A binder for this site on the SEFIR domain-containing protein from Actinomycetes faces a mixed chemical problem. A small nonpolar patch sits among acidic and basic side chains, so the binder must cover exposed carbon while leaving the surrounding charges with partners or access to water. All structures and outcomes here are computed, and none has been measured in an experiment.

Target sequence: MQLPTVFISYIHDNDEHRDQVRKFARLLGDRRIHSENDFWLDPVRRDLGKWAERCIKNTDYTLVIASPRYRLVGNGEVSDDENEGGQWEVSILRDMLQRARSKWTKRILPVVLPGRTKAEIPDFLQPWGVTHYPVPTLDDEGIEELYRTLTLQPEHVRPELGPPLELPPKSGPGSPGWASGNRP

Starting binder, a 67-residue minibinder: MSIADFLKSRKDELNREMIASLLRNARYSYRKAVKLLRSGGSREEVRKYLNQMIPYLNAAIKYARRL

Folding the sequences together gives this model.
């Protein structure tokens, strides 16, 4: 079975956050979701901007990892020389949303890892207009909601609509016929 | 409650959570700096973690002013 690929967009708030993101990426890989991220990147790679843009365009989803730093960068609340790679990735994501909003709203998934909150999602990914995915534990149970979205396995199957309730007239007009006006 | 009041209330709630998150990041850097000082870690590493706290504290102050 061919499973989707993801790009993991995160900012290095601190070593604890980076270690959590690494564990998350490994958990996805253990469940056959391949991720592009800077943990597996060849250290001699020179053009990280082109690499990030290619990953965003060529993977099936971009997972935006919520963190205080990511929100600051995503809101433009950092200086020009801070988190330059993250600023570049945010600019790419903004551009994609501006050009093809309905497509990219479905492909960019905000993820909230253990100890994080939805308040750490940047404004351009507005939480009330974009579904976010809590991962309360770094295990199969914790990724269940996200994993269903990535693999198109819905938690609830949309039921077919039942027939409308047919109410006999009490004092109103007569019933409609079976065919156009006359019975054949 | 009006739609404007509801949106303001939600924004304030998210800003309070963001302040707590920024302070949690600063606390991590503080704890690392203290651990290095106690173990005789390099002056450069201690300064690195102290410097990492500053933008989080400044951002927390800015968010607090929005309440």

The binder's first helix runs past the target's Pro68, Arg71, Leu72, Ala119 and Glu120, and its second reaches the target's Asp13, Leu72 and Glu77. Each step makes one or more swaps in the template, the best design so far, and is judged against it.

## Step 1: Tyr56→His

The binder's Tyr56, on the second helix, hydrogen-bonds to the backbone of the target's Asp13. With histidine, the design is far inferior by the score, and no reliable complex emerges. The shorter side chain probably cannot span the same distance.

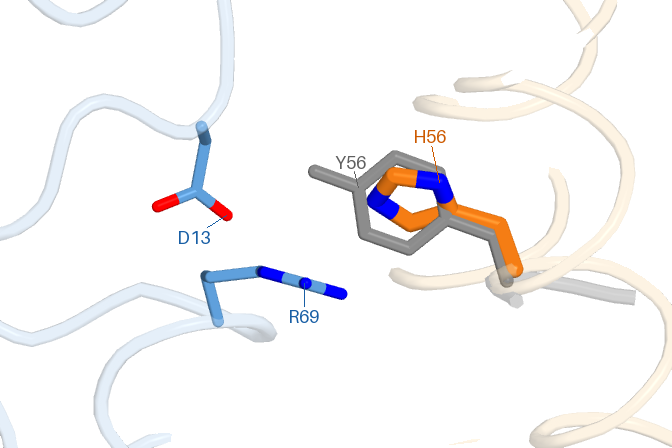
Tyr56→His overlaid on the earlier pose, with the old side chain in gray, the new one in orange and the target's Asp13 and Arg69 in blue. Throughout, dashed lines are the polar contacts of just the one model drawn; some don't hold up in repeat predictions, and the text doesn't count them.

## Step 2: Pro55→Phe

Pro55, in the binder's second helix, only grazes the target's Arg69 and Glu82. Phenylalanine is predicted to boost binding, and this design becomes the template. The ring rests against the target's Arg69 and Leu72, likely covering surface that proline leaves open. Removing a proline may also steady the helix.

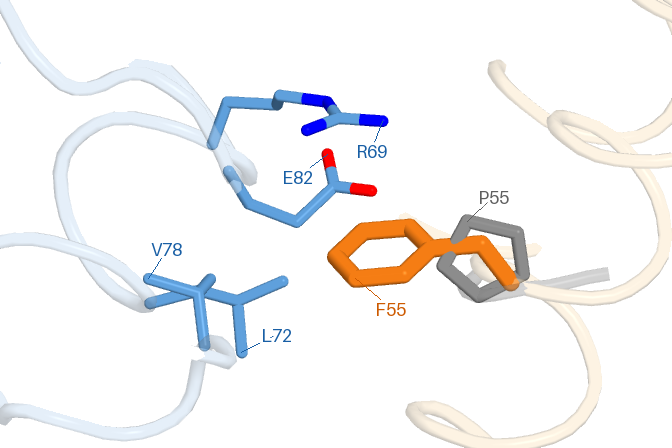
Pro55→Phe beside the target's Arg69, Leu72, Val78 and Glu82.

## Step 3: Asn25→Asp

Asn25, on the binder's first helix, hydrogen-bonds to the target's Asp13. Aspartate leaves the score essentially level, so asparagine stays. The new carboxylate forms a salt bridge with the target's Arg116 but also lies near the negative Asp13, and attraction and repulsion plausibly cancel.

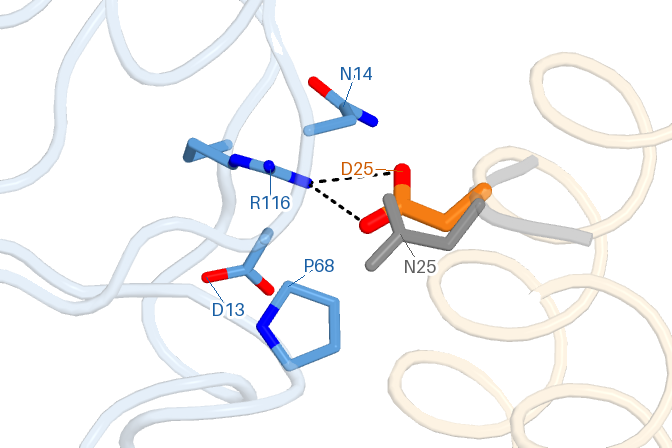
Asn25→Asp among the target's Asp13, Asn14, Pro68 and Arg116.

## Step 4: Met18→Phe

The binder's Met18 lies against the target's Pro68, Arg71 and Leu72. The swap brings a large predicted loss. The binder shifts position, Phe18 finds no lasting partner, and Leu22 and Asn25 lose their holds on the target's Pro68 and Asp13. In this template, a rigid ring apparently cannot settle where flexible methionine does.

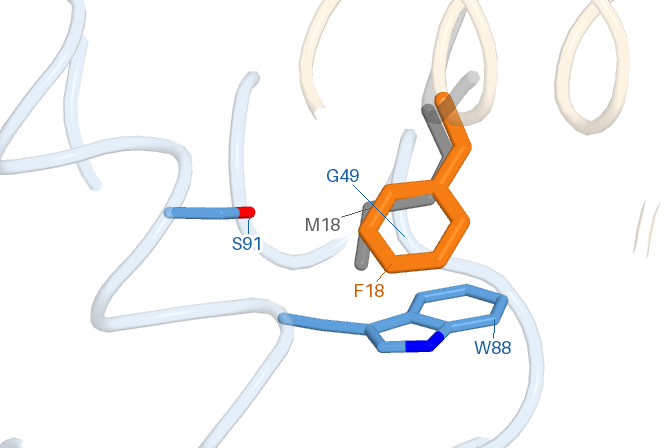
Met18→Phe, with the old binder laid onto the new pose, near the target's Gly49, Trp88 and Ser91.

## Step 5: Leu22→His

One turn along, the binder's Leu22 touches the target's Pro68. Histidine is predicted to diminish binding sharply, and the binder's placement becomes uncertain. A polar ring may be a poor match for the proline's nonpolar surface.

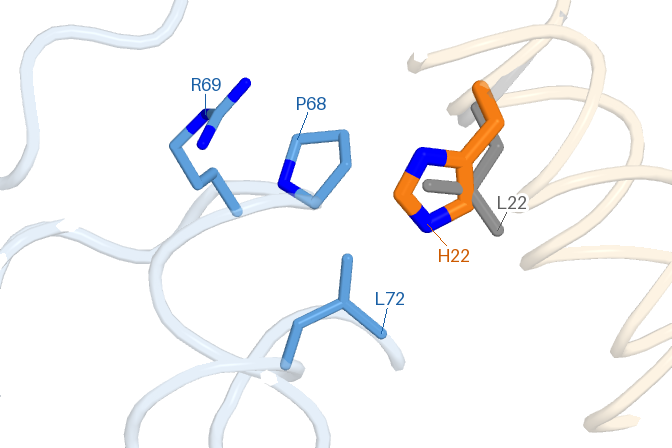
Leu22→His near the target's Pro68, Arg69 and Leu72.

## Step 6: Arg10→Lys, Tyr28→Ile, Lys32→Phe and Tyr63→Phe

The binder's Arg10 sits near the target's like-charged Lys118, Tyr28 rests on the target's Asn14 and Glu16, and Lys32 has no regular partner. Its Tyr63 hydrogen-bonds to the target's Arg71 and Glu77 and touches Leu72.

By the score, the combination is far inferior, with no dependable pose. Losing the Tyr63 hydroxyl or the Tyr28 ring could matter, but no swap can be singled out.

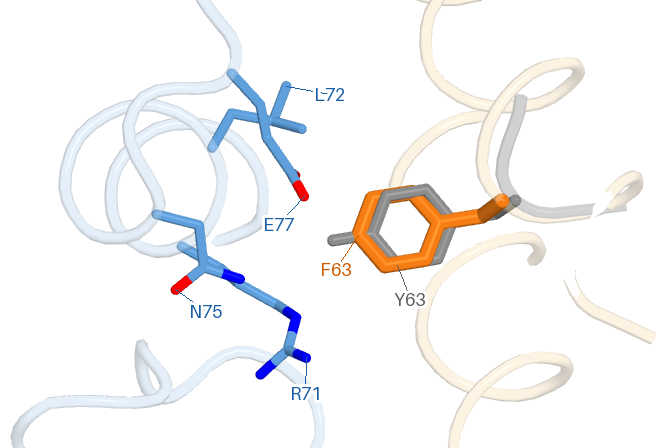
Tyr63→Phe overlaid on the earlier pose, with the target's Arg71, Leu72, Asn75 and Glu77.

## Step 7: Leu14→Asn, Tyr30→Arg, Arg38→Glu and Tyr49→Gln

The binder's Leu14 touches the target's Ala119, and its Tyr49 brushes the target's Asp15. Tyr30 and Arg38 make no consistent contact. Together the swaps give a predicted gain, and all four enter the template.

The binder's Asn14 still touches Ala119 and, along with its neighbor Asn15, hydrogen-bonds to the target's Arg71. Lys32 now pairs with the target's Asp15, while the other new residues make no steady contact. An amide suits the edge of an arginine, which may help, but the credit belongs to the group.

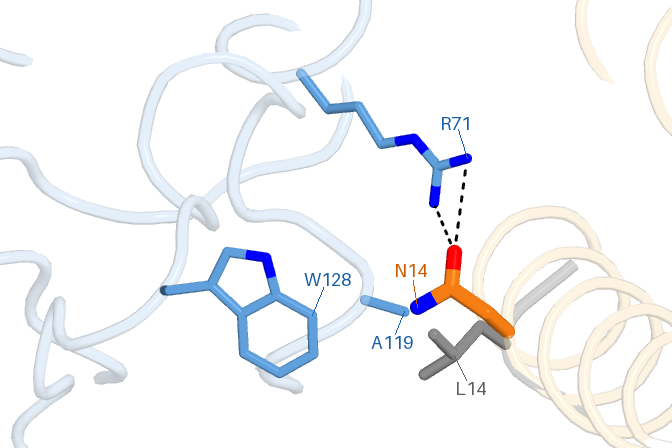
Leu14→Asn with the target's Arg71, Ala119 and Trp128.

## Step 8: Asn14→Tyr, Asn25→Ile, Tyr28→Thr and Tyr63→Trp

The binder's Asn14 and Asn25 hydrogen-bond to the target's Arg71 and Asp13, respectively. Its Tyr28 covers the target's Asn14 and Glu16, and its Tyr63 bonds to Arg71 and Glu77. This set is predicted to diminish binding, so the template stands.

Tyr14 reaches the target's Pro127 and Trp128, and Trp63 keeps a bond to Glu77. However, neither bonds to Arg71, Ile25 cannot bond to Asp13, and Thr28 scarcely reaches the surface. The added packing seems not to repay these losses.

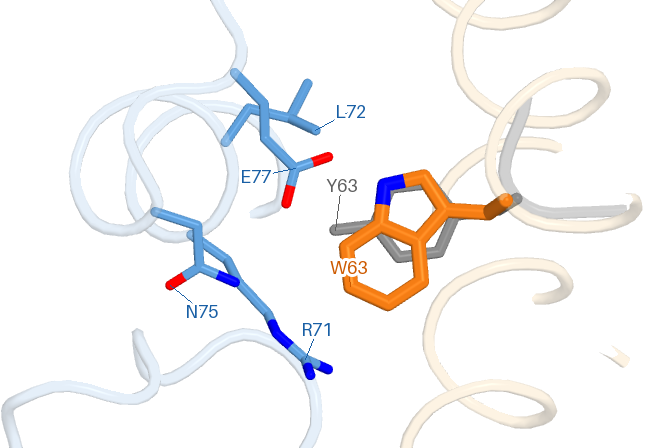
Tyr63→Trp beside the target's Arg71, Leu72, Asn75 and Glu77.

## Step 9: Asn58→Lys

Asn58, on the binder's second helix, has no steady partner on the target. The predicted effect is negligible, and the swap is dropped. Lysine also makes no lasting contact, which likely explains the tolerance.

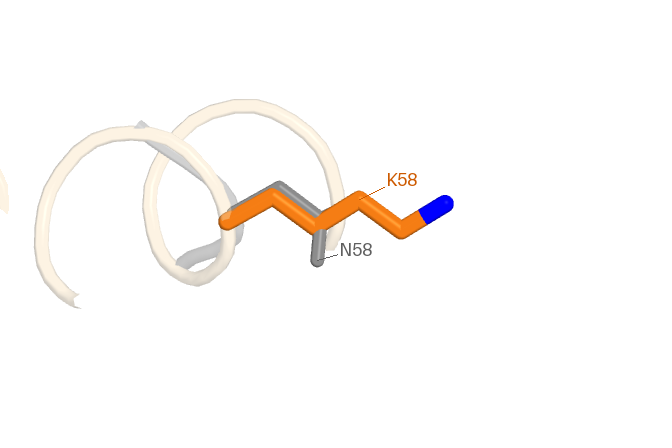
Asn58→Lys, with no target residue close enough to draw.

## Step 10: Leu50→Ile

The binder's Leu50 lies outside the interface. Isoleucine ties by the score and is not kept. It too stays clear of the target, which presumably sees much the same surface.

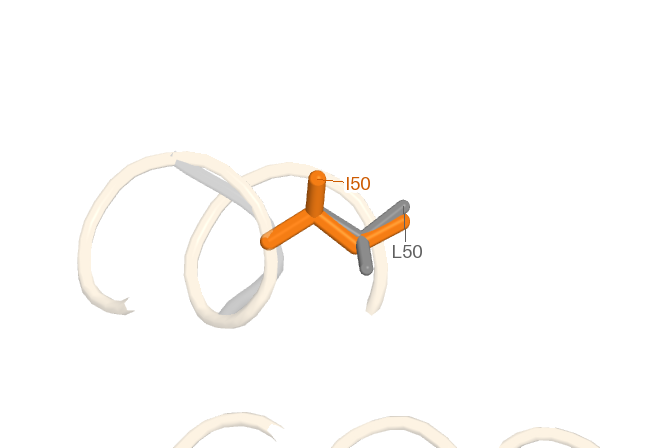
Leu50→Ile, with no target residue in range.

## Step 11: Met18→Ile

The binder's Met18 still spans the target's Pro68, Arg71 and Leu72. Isoleucine brings a predicted loss. It touches the target's Arg71, Ala119 and Glu120 but gives up Pro68 and Leu72, and the binder's Asn14 and Asn15 release Arg71. The shorter, branched side chain probably lacks the reach to cover the nonpolar patch.

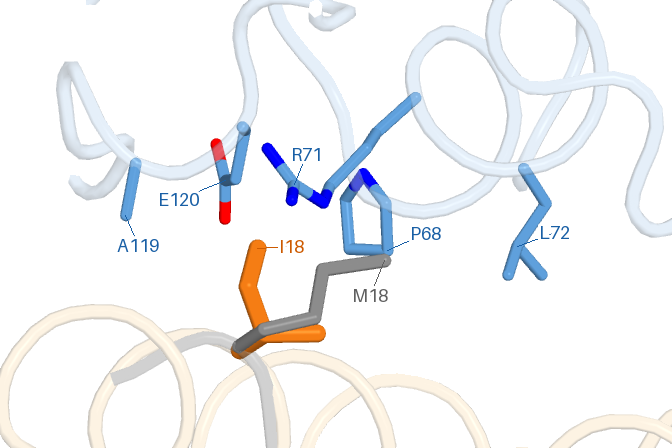
Met18→Ile among the target's Pro68, Arg71, Leu72, Ala119 and Glu120.

## Step 12: Leu22→Tyr

The binder's Leu22 sits against the target's Pro68. The tyrosine variant is far inferior by the score. Its ring touches Pro68 and Leu72, and it hydrogen-bonds to the Pro68 backbone, but the binder's Met18 loses Leu72 and the asparagine bonds to Arg71 disappear. Taken with histidine, this suggests that a ring here crowds its neighbors.

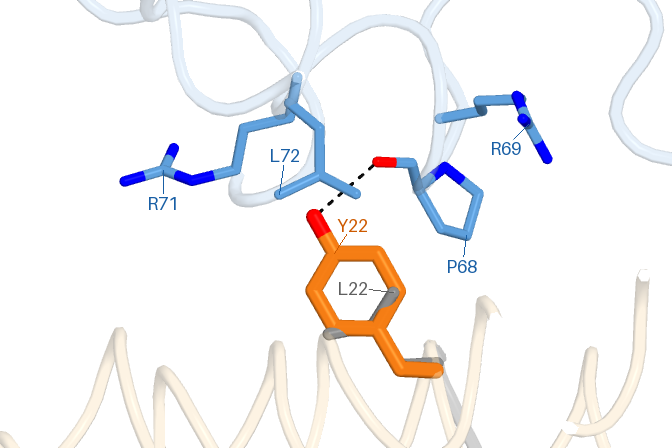
Leu22→Tyr with the target's Pro68, Arg69, Arg71 and Leu72.

## Step 13: Lys62→Glu

The binder's Lys62 makes no stable contact with the target. Reversing its charge leaves predicted binding about the same, so lysine stays. Glutamate finds no partner either. The binder's Asn14 and Asn15 again lose their bonds to the target's Arg71, which suggests that those bonds alone are not decisive.

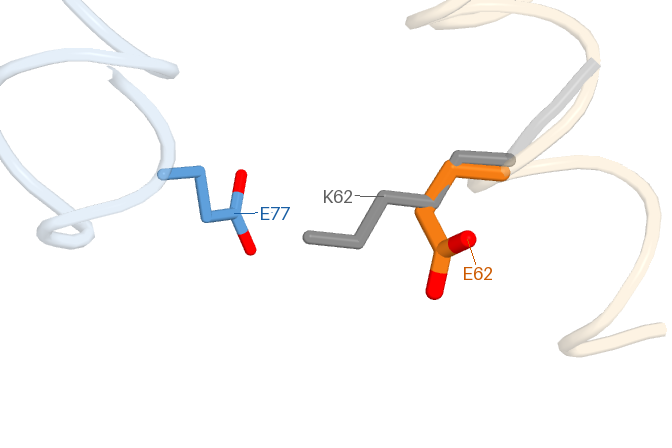
Lys62→Glu near the target's Glu77.

## Step 14: Met18→Phe

Met18 contacts the target's Pro68, Arg71 and Leu72, now in a template carrying the swaps from step 7. Phenylalanine is superior by the score and is carried forward. It keeps methionine's partners and adds the target's Ala119 and Glu120, although the binder's Leu22 leaves Pro68 and Tyr63 loses its bond to Arg71.

The same swap gives a large predicted loss in step 4, so the surroundings matter. Perhaps Leu14→Asn, one turn away, makes room for the ring, but that swap is never tested alone.

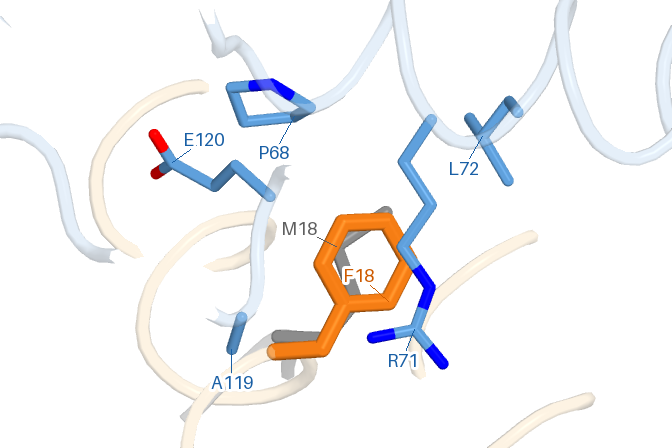
Met18→Phe among the target's Pro68, Arg71, Leu72, Ala119 and Glu120.

## Step 15: Asn25→Lys

The binder's Asn25 now hydrogen-bonds to the target's Asp13 and Arg116 and touches Pro68. Lysine causes a steep predicted loss, leaving no trustworthy pose. Since aspartate is tolerated earlier, lysine's length and its charge near Arg116 are plausible causes.

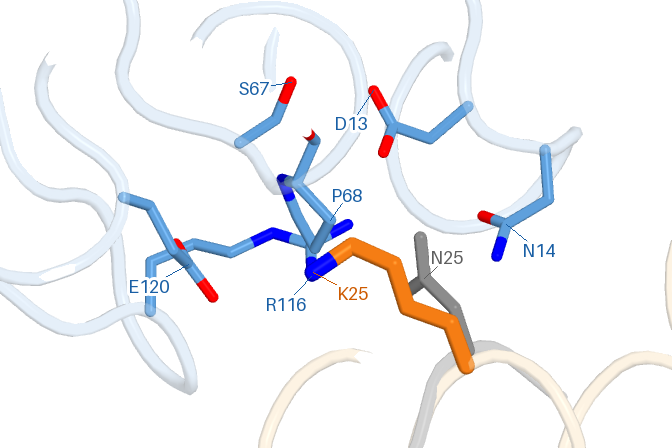
Asn25→Lys overlaid on the earlier pose, near the target's Asp13, Pro68, Arg116 and Glu120.

## Step 16: Lys32→Arg

The binder's Lys32 forms a salt bridge with the target's Asp15. The score hardly moves with arginine, and lysine is retained. Arg32 holds no steady contact, so this peripheral bridge probably contributes little.

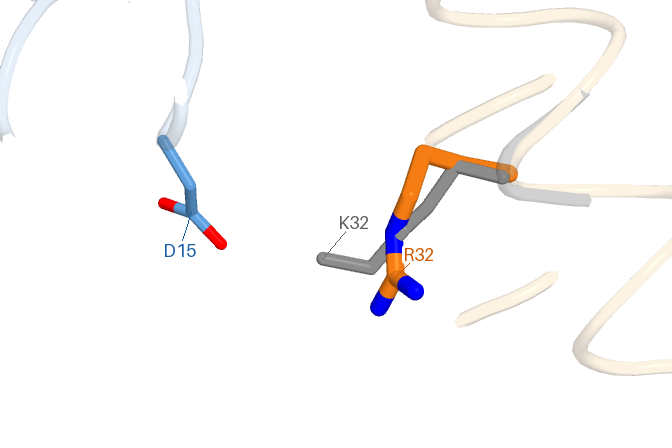
Lys32→Arg beside the target's Asp15.

## Step 17: Tyr56→Arg

The binder's Tyr56 bonds to the target's Asp13 backbone, and it both bonds to and leans on Arg69. Arginine is predicted to diminish binding greatly. It forms a salt bridge with Asp13 but puts positive charge beside Arg69, and the binder's Asn25 and Gln52 lose their bonds to those two residues. As with histidine, tyrosine's neutral ring and far-reaching hydroxyl seem hard to replace.

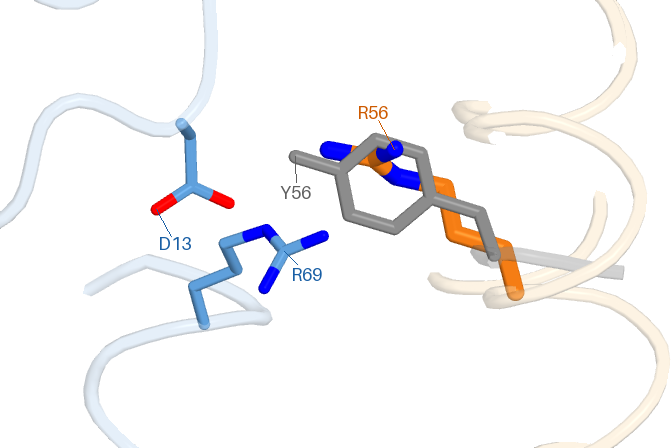
Tyr56→Arg with the target's Asp13 and Arg69.

## What this target wants from a binder

The best design comes from step 14 and carries Leu14→Asn, Met18→Phe, Tyr30→Arg, Arg38→Glu, Tyr49→Gln and Pro55→Phe. It is far superior to the start by the score, and its interface is predicted with confidence.

Final binder: MSIADFLKSRKDENNREFIASLLRNARYSRRKAVKLLESGGSREEVRKQLNQMIFYLNAAIKYARRL

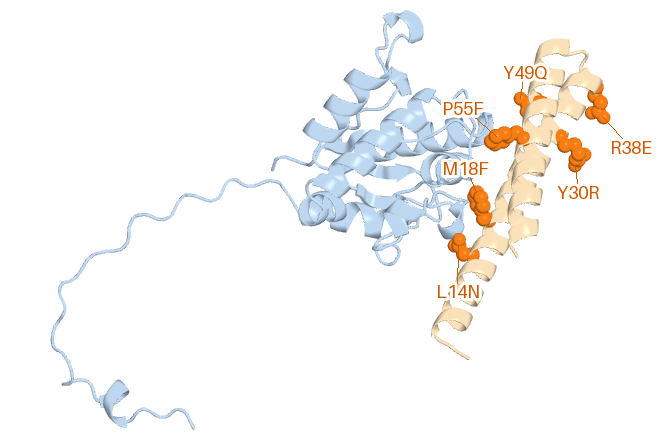
The final complex, with the target pale blue, the binder pale orange and the side chains that differ from the start as orange spheres.

The predictions favor aromatic cover around the target's Pro68, Arg69, Arg71 and Leu72, supplied by phenylalanine at binder positions 55 and 18. The latter is favored only in the template containing Asn14 and its companion swaps. They also favor leucine at 22, a short polar residue at 25 between the target's Asp13 and Arg116, and tyrosine at 56. The binder's Tyr28 and Tyr63 line the edges, though neither is tested alone, and its Ser21 and Arg66 pair with the target's Glu120 and Glu77.

The predictions disfavor isoleucine at binder position 18, histidine or tyrosine at 22, lysine at 25, and histidine or arginine at 56. The swaps tried singly at 32, 50, 58 and 62 make little difference. Where the target's acids and bases sit side by side, the models favor neutral hydrogen-bonding groups over added positive charge.